# Minibinder substitutions against a Bacillus group-specific protein

The target is a group-specific protein from Bacillus, possibly just one domain of it.

Target sequence: MISVKSYIKNDKIITSLDNIESNFLEYFIHFDNAKCLELVIDFDYMEGAIIINYYGNTILGFKELDMIDQLWSYFINAIEELFENQNDVSFDFPDQPLEVKMQVISQEQILLSIAGEKTCFNKDELLLTLLKGAENFFDILKECPDEYLVEQSNNELKRIEKLLNKLNI

Starting binder sequence: MVRLLVEVAASQFKSFTSRNPEAKELLERMEASDDDEEIKELIKEFVEVLEENKEEYGIENQKPFADMVN

A model of the two together, with the target as the first chain:
């Protein structure tokens, strides 16, 4: 089972990432409803983490915090490229040289690589879970007071809907 | 393709191979080999070890990898 969750960073300064996976509640808020928007420090600088777990194994964790709205947009871009005749797509995180790579192996298998650490997934299961995670994130963000982010969120949701239709789910 | 399978085995099942000596030995042998046919056989043995241990060690994420080998 693949699980994807979005967290946003609070205003506390992280001085060490060594124990972040066990003490993340000190720094992060689960971005699961529109009330979370009241806790956003700066809509122009939304730090957060996309948490990907695969049967209890962490694929992407709190150490990989970055500009979460841009990071979700980059994931959507990569998935679009996979549907546009690319079997091998990659991007770096917005603010760090952390490479994400997706390699379609067959109709049923895809490799997700995070900083070179490779994991084999069922293709449709991974893509669906990522797209639903992005959908949940932008469904919340579209309610924010920042007109630019509302427009961005609505545009991302349209892209996600088209991609979900291509998965025939 | 053979070398990609070795890379995936090494990264995806790192926790399991650190705890299972048979799996660790198989991984070390496939990483050291330069004979693709030997590596294919070692990978098949590795998949068998994963299947035998999946419930005890909670390795339920092995199926897509096992299918890629076949």
């Amino acid at each position: 089972m693949i699980s994807v969750k979005s967290y946003i960073k609070n205003d506390k300064i992280i001085t060490s990432l060594d124990n972040i996976e066990s003490n993340f509640l000190e720094y992060f808020i689960h971005f699961d409803n529109a009330k979370c928007l009241e806790l956003v420090i700066d809509f122009d600088y939304m730090e957060g983490a996309i948490i990907i777990n695969y049967y209890g194994n962490t694929i992407l964790g709190f150490k990989e915090l970055d500009m979460i709205d841009q990071l979700w947009s980059y994931f959507i871009n990569a998935i679009e490229e996979l549907f546009e005749n690319q079997n091998d797509v990659s991007f770096d995180f917005p603010d760090q040289p952390l490479e994400v790579k997706m390699q379609v192996i067959s109709q049923e298998q895809i490799l997700l690589s995070i900083a070179g650490e490779k994991t084999c997934f069922n293709k449709d299961e991974l893509l669906l879970t990522l797209l639903k995670g992005a959908e949940n994130f932008f469904d919340i963000l579209k309610e924010c007071p920042d007109e630019y982010l509302v427009e961005q969120s609505n545009n991302e949701l349209k892209r996600i809907e088209k991609l979900l239709n291509k998965l025939n789910i | 393709m053979v070398r990609l399978l070795v890379e995936v085995a090494a990264s995806q099942f790192k926790s399991f191979t650190s705890r299972n000596p048979e799996a660790k030995e198989l991984l070390e042998r496939m990483e050291a080999s330069d004979d693709d046919e030997e590596i294919k056989e070692l990978i098949k043995e590795f998949v068998e070890v994963l299947e035998e241990n999946k419930e005890e060690y909670g390795i339920e994420n092995q199926k897509p990898f096992a299918d890629m080998v076949n």

Every structure and outcome here comes from a computer prediction, with nothing measured in a lab.

## Helices 1 and 4

Round 1 applies p.Gln12Ala/p.Lys14Tyr/p.Met68Ile to the starting binder, and predicted binding is much weaker. In helix 1, Gln12 originally rests on target Thr119 and hydrogen-bonds to the Cys120 backbone, while Lys14 forms a salt bridge with target Glu117. In helix 4, Met68 lies against target Ile105, Leu111 and Cys120. The variant has no reliable pose. Alanine lacks the amide and tyrosine the charge, but no single substitution can be blamed.

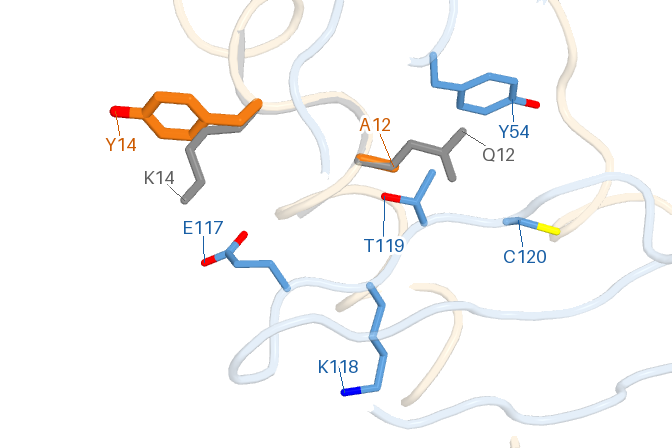
p.Gln12Ala and p.Lys14Tyr are overlaid on the earlier pose near target Glu117, Thr119 and Cys120, with old side chains gray, new ones orange and target residues blue. The close-ups each come from a single predicted structure, whose polar contacts are dashed; the text goes by what most predictions agree on, which may be fewer bonds.

## The loop beside the target's tyrosines

Round 2 tries p.Asn61Phe, which is predicted to be beneficial. The binder's loop residue Asn61 touches target Tyr54 and Tyr55; phenylalanine keeps both and also reaches Asn57. An aromatic ring plausibly offers the tyrosines more surface to pack against. This variant becomes the running best.

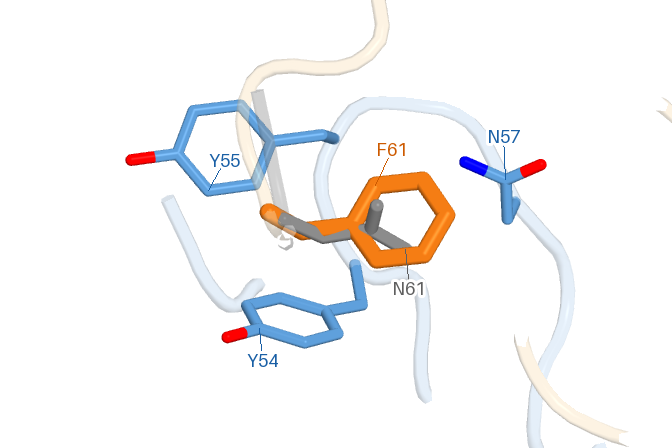
p.Asn61Phe is shown with target Tyr54, Tyr55 and Asn57.

Next door, p.Glu60Arg brings a large predicted loss in round 3. Glutamate and arginine both lie against target Tyr55, so the contacts do not explain the drop. The charge reversal is unfavorable in this setting, with Phe61 beside it, and the running best keeps Glu60.

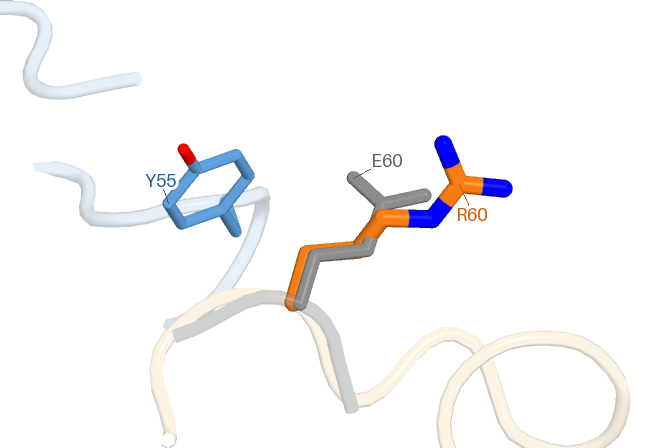
p.Glu60Arg is shown beside target Tyr55.

## Along the binder's helices

With p.Val8Ser in round 4, predicted binding is far weaker. Val8, in helix 1, nestles against target Leu111 and Lys118, whereas the serine variant cannot be placed with confidence. Leucine and the long hydrocarbon stem of lysine both suit a nonpolar partner, and a small hydroxyl side chain probably covers them poorly.

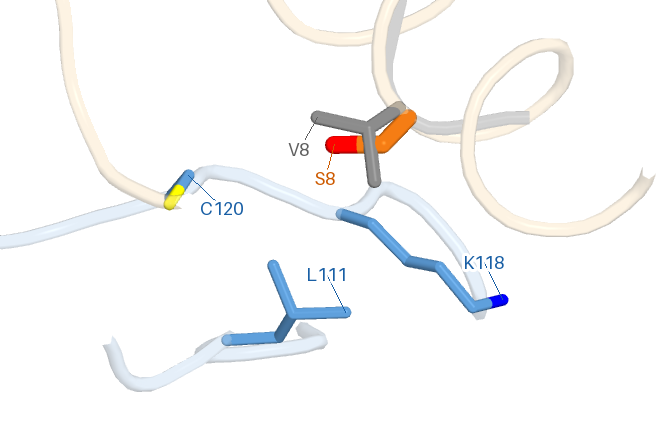
p.Val8Ser is overlaid on the earlier pose near target Leu111, Lys118 and Cys120.

Round 5, p.Glu31Gln, is predicted to be neutral. This helix 2 position makes no consistent contact with the target as either residue, which may be why removing its charge matters so little. The substitution is not carried forward.

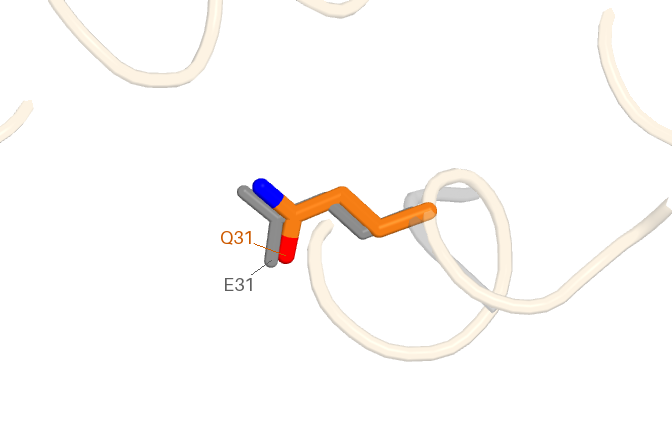
p.Glu31Gln is shown with no target residue close enough to draw.

In round 6, p.Ser11Glu is predicted to be strongly deleterious. Ser11 of helix 1 sits against target Glu117 and Lys118 and hydrogen-bonds to the Lys118 backbone. With glutamate, no dependable pose emerges. The longer side chain may not fit so near the target strand, and it would bring a negative charge toward Glu117.

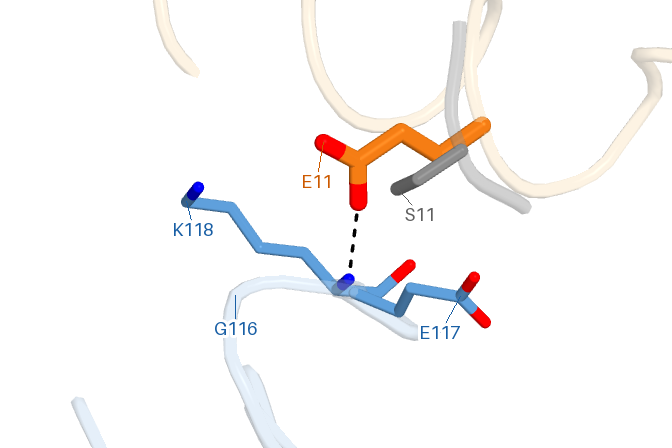
p.Ser11Glu is shown with target Gly116, Glu117 and Lys118.

Round 7 makes p.Phe65Met in helix 4, for a large predicted loss. Phe65 only grazes target Cys120, yet the methionine variant has no well-defined pose. So light a contact hardly explains the result. The ring might support the binder's own packing, though that is only an inference.

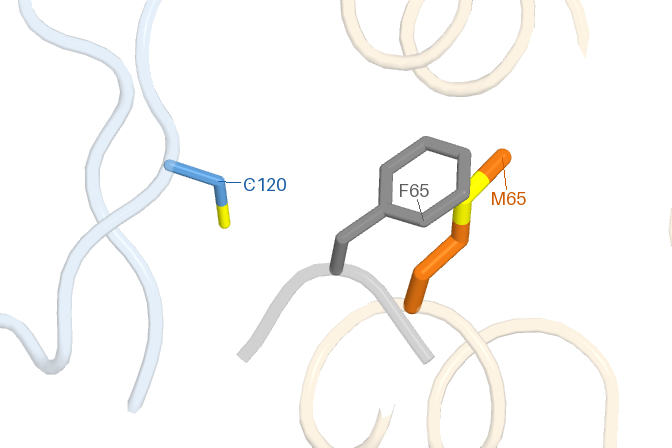
p.Phe65Met is shown near target Cys120.

For p.Gln12Tyr in round 8, predicted binding is much weaker. Glutamine lies on target Thr119 and hydrogen-bonds to the Cys120 backbone, while tyrosine leaves the pose uncertain. A rigid ring is unlikely to reproduce the amide's geometry. Loss of that bond would also fit the alanine result in round 1. The running best still carries only p.Asn61Phe.

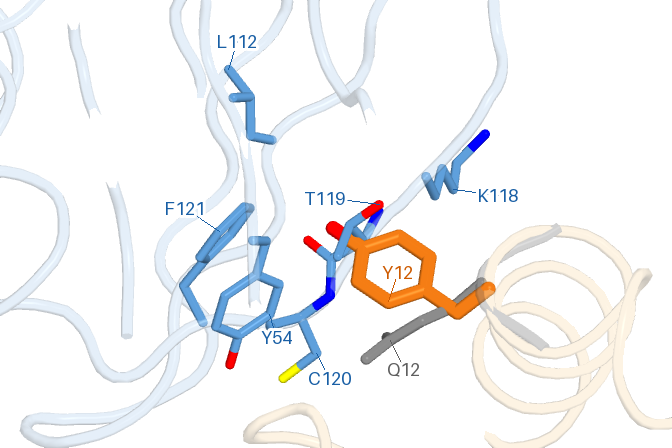
p.Gln12Tyr is overlaid on the earlier pose near target Thr119, Cys120 and Phe121.

## The loop and helix 4

Round 9 combines p.Ile43Leu/p.Glu60Arg/p.Phe61Asp, and predicted binding is stronger. Position 43, in helix 3, has no persistent target contact before or after. Arg60 takes over from glutamate against target Tyr55, and Asp61 keeps Tyr54 and Tyr55 but gives up Asn57. These contacts do not account for the gain.

Arg60 is the same substitution that fares badly in round 3, so context matters. Perhaps a neighboring aspartate balances its charge, or Leu43 adjusts the fold, but neither idea is tested alone. All three substitutions enter the running best.

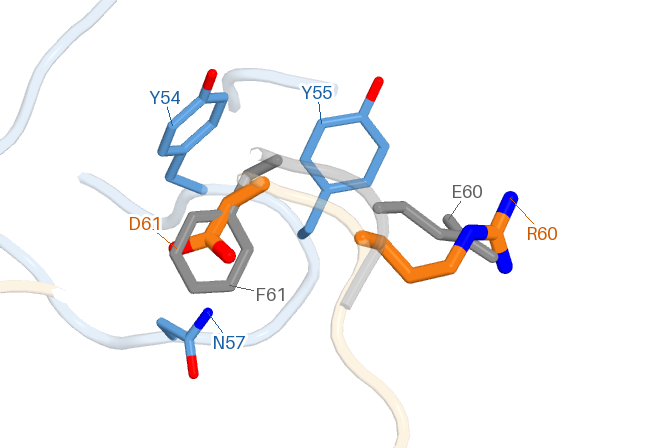
p.Phe61Asp and p.Glu60Arg are shown with target Tyr54, Tyr55 and Asn57.

Round 10 introduces p.Pro64Asp, a large predicted loss. Pro64 of helix 4 rests on target Cys120 and Phe121. Aspartate keeps these neighbors, adds Asn122, and hydrogen-bonds to target Tyr54 and the Asn122 backbone, but it also comes close to the like charge of target Glu125. Repulsion, the cost of burying a carboxylate and the loss of proline's rigidity could all outweigh the new bonds. More contacts need not mean a better design.

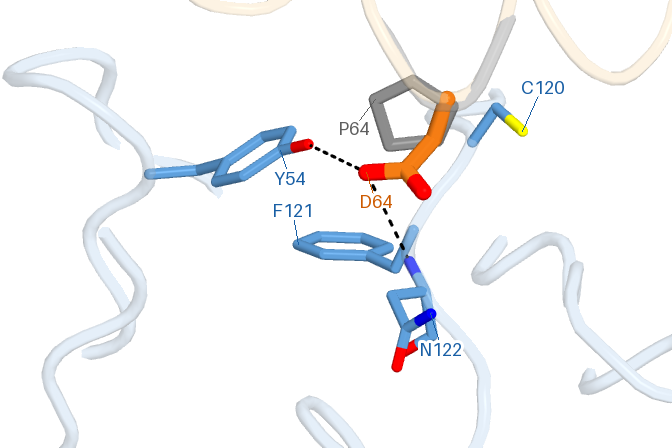
p.Pro64Asp is shown with target Tyr54, Cys120, Phe121 and Asn122.

Farther along helix 4, p.Met68Leu gives a predicted gain in round 11. In the running best, Met68 touches target Ile105, Gln109 and Cys120; leucine retains Ile105 and Gln109 but lets go of Cys120. Leucine is similarly nonpolar, less flexible and comfortable in a helix, so it may settle against Ile105 at lower cost. Leu68 is carried forward.

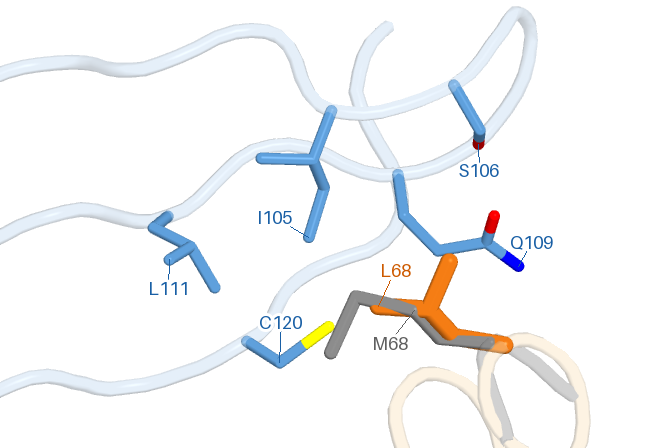
p.Met68Leu is shown with target Ile105, Gln109, Leu111 and Cys120.

Round 12 tests p.Asp61Ile, and predicted binding is far weaker. Asp61 now touches only target Tyr54, and the isoleucine variant lacks a trustworthy pose. Hydrophobicity alone is an unlikely cause, since phenylalanine is beneficial in the round 2 prediction. Isoleucine branches close to the backbone, unlike asparagine, phenylalanine and aspartate, and that may strain the loop.

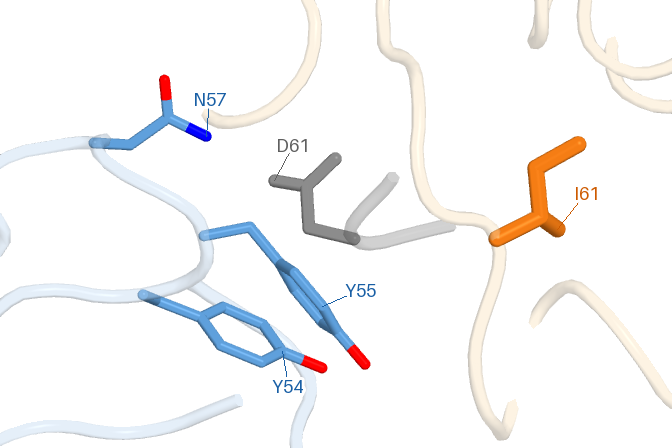
p.Asp61Ile is overlaid on the earlier pose near target Tyr54, Tyr55 and Asn57.

In round 13, p.Arg19Glu/p.Arg60Glu/p.Asp61Asn is predicted to be deleterious. Position 19, in helix 1, has no stable target contact either way. The loop regains its starting residues, with Glu60 replacing arginine on target Tyr55 and Asn61 touching Tyr55 as well as Tyr54. Binder Met1 also picks up target Ile105. These contacts do not explain the decline. The result is compatible with Arg60 and Asp61 working together, but the charge reversal at 19 could contribute too.

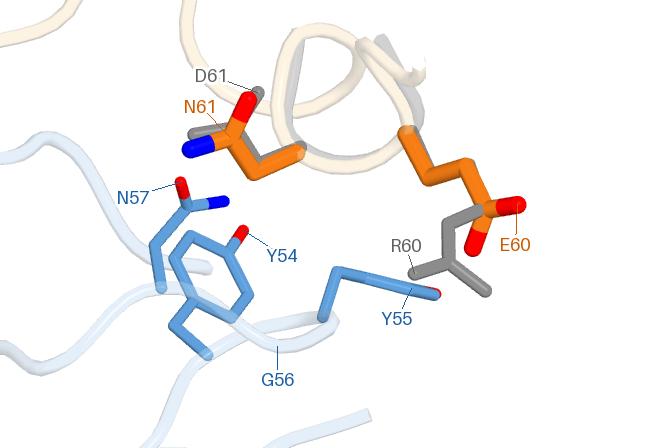
p.Asp61Asn and p.Arg60Glu are shown with target Tyr54, Tyr55 and Asn57.

A large predicted loss follows p.Leu68Glu in round 14. Leucine leans on target Ile105 and Gln109, and with glutamate the binder finds no convincing pose. A carboxylate is probably a poor partner for the hydrocarbon side chain of Ile105, which fits methionine and leucine both being accepted here.

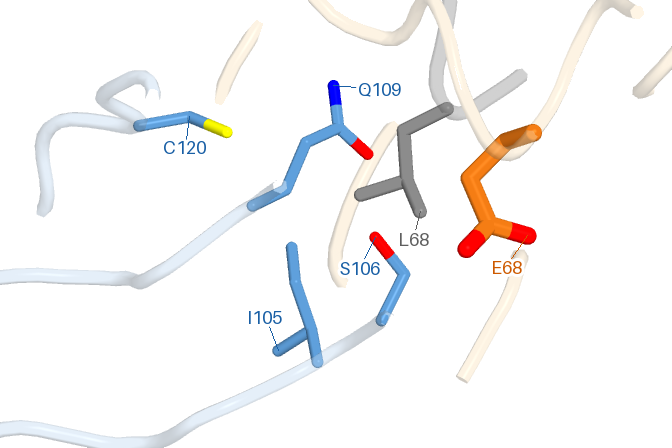
p.Leu68Glu is shown with target Ile105, Ser106, Gln109 and Cys120.

Round 15 brings p.Asp61Met/p.Pro64Tyr/p.Phe65Ile, and predicted binding is much weaker. Beforehand, Asp61 meets target Tyr54, Pro64 sits on Cys120 and Phe121, and Phe65 brushes Cys120. Afterward, the pose is too uncertain to read. Tyrosine could crowd the space that proline fills, and removing Phe65 is already costly in round 7, but the effects cannot be separated.

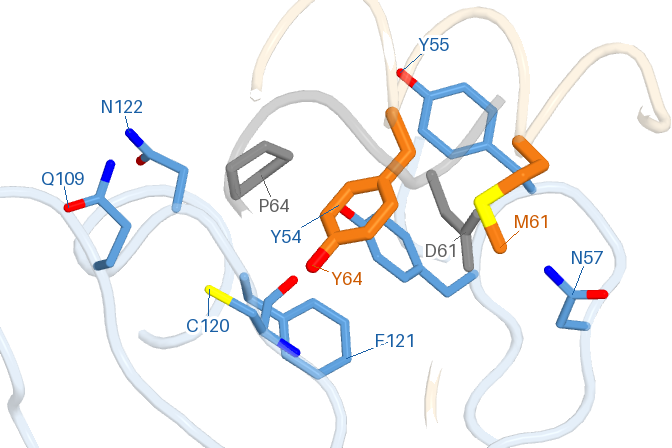
p.Pro64Tyr and p.Asp61Met are overlaid on the earlier pose near target Tyr54, Tyr55, Cys120 and Phe121.

Round 16, p.Arg60Ile, is predicted to be strongly deleterious. Arginine lies against target Tyr55, which isoleucine only skims. Both arginine and glutamate make that contact with a flexible, polar-tipped side chain, so isoleucine may have the wrong shape. It also removes any charge pairing with binder Asp61.

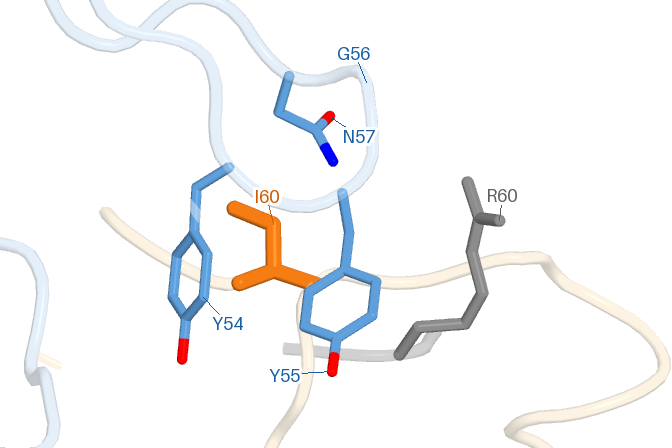
p.Arg60Ile is shown with target Tyr54, Tyr55 and Asn57.

With p.Asp61Asn/p.Pro64Lys/p.Leu68Glu, round 17 gives a large predicted loss. The running best has Asp61 on target Tyr54, Pro64 on Cys120 and Phe121, and Leu68 on Ile105 and Gln109; the variant has no reliable pose. Glu68 alone does comparable damage in round 14, so this says little about whether Lys64 could benefit from nearby target Glu125.

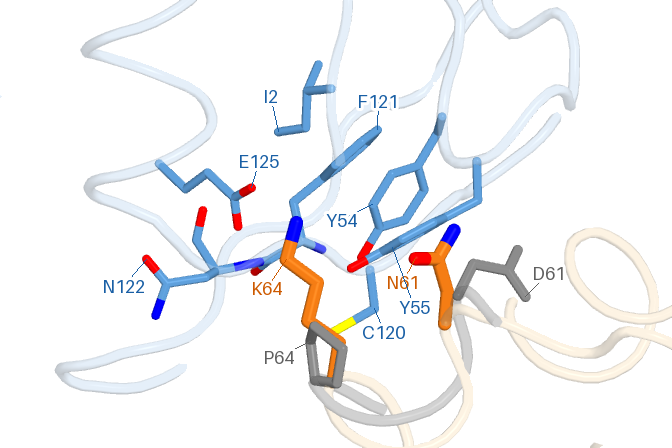
p.Pro64Lys and p.Asp61Asn are overlaid on the earlier pose near target Tyr54, Cys120, Phe121 and Glu125.

## Helix 1 and the loop

Round 18 makes p.Val8Met/p.Lys14Leu/p.Arg60Leu, and predicted binding is far weaker. The substitutions replace Val8 against target Leu111 and Lys118, Lys14 in its salt bridge with Glu117, and Arg60 against Tyr55. No confident placement results. Leucine cannot form the salt bridge, and methionine may be too long for valine's niche, although neither is tested alone.

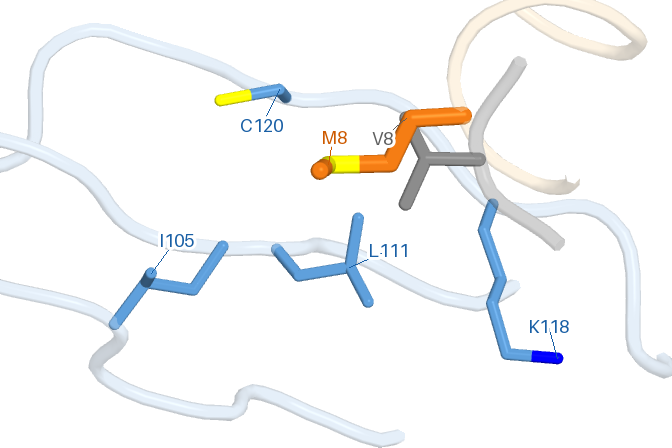
p.Val8Met is shown with target Ile105, Leu111, Lys118 and Cys120.

## The whole interface

The overall best is the round 11 design, which carries p.Ile43Leu/p.Glu60Arg/p.Asn61Asp/p.Met68Leu relative to the start. Its modelled interface is confident, and its predicted binding is much stronger than the starting binder's.

Final binder sequence: MVRLLVEVAASQFKSFTSRNPEAKELLERMEASDDDEEIKELLKEFVEVLEENKEEYGIRDQKPFADLVN

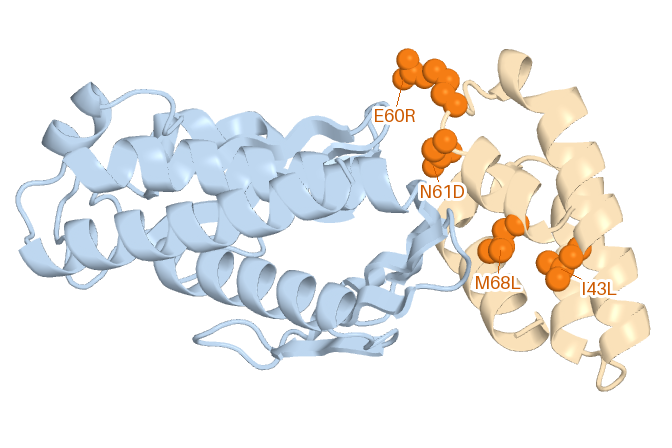
The final complex shows the target in pale blue and the binder in pale orange, with side chains that differ from the start as orange spheres.

The predictions favor keeping helix 1 closely matched to the target's strands. Binder Leu4 and Val8 supply nonpolar packing on target Leu111 and Lys118, while a small Ser11 and the amide of Gln12 suit hydrogen bonds to the Lys118 and Cys120 backbone. Binder Glu7 and Lys14 provide opposite charges for target Lys118 and Glu117. Leu4 and Glu7 are never varied and Lys14 changes only in combinations, so their roles rest mainly on the modelled contacts.

In helix 4, the predictions favor compact Pro64 on target Cys120 and Phe121, an aromatic Phe65, and leucine at 68 against target Ile105 and Gln109. In the loop, they favor Arg60 and Asp61 beside target Tyr55 and Tyr54, taken as a set with Leu43. They disfavor arginine at 60 next to Phe61, isoleucine at 60 or 61, serine at 8, tyrosine at 12, methionine at 65, and acidic side chains at 11, 64 or 68.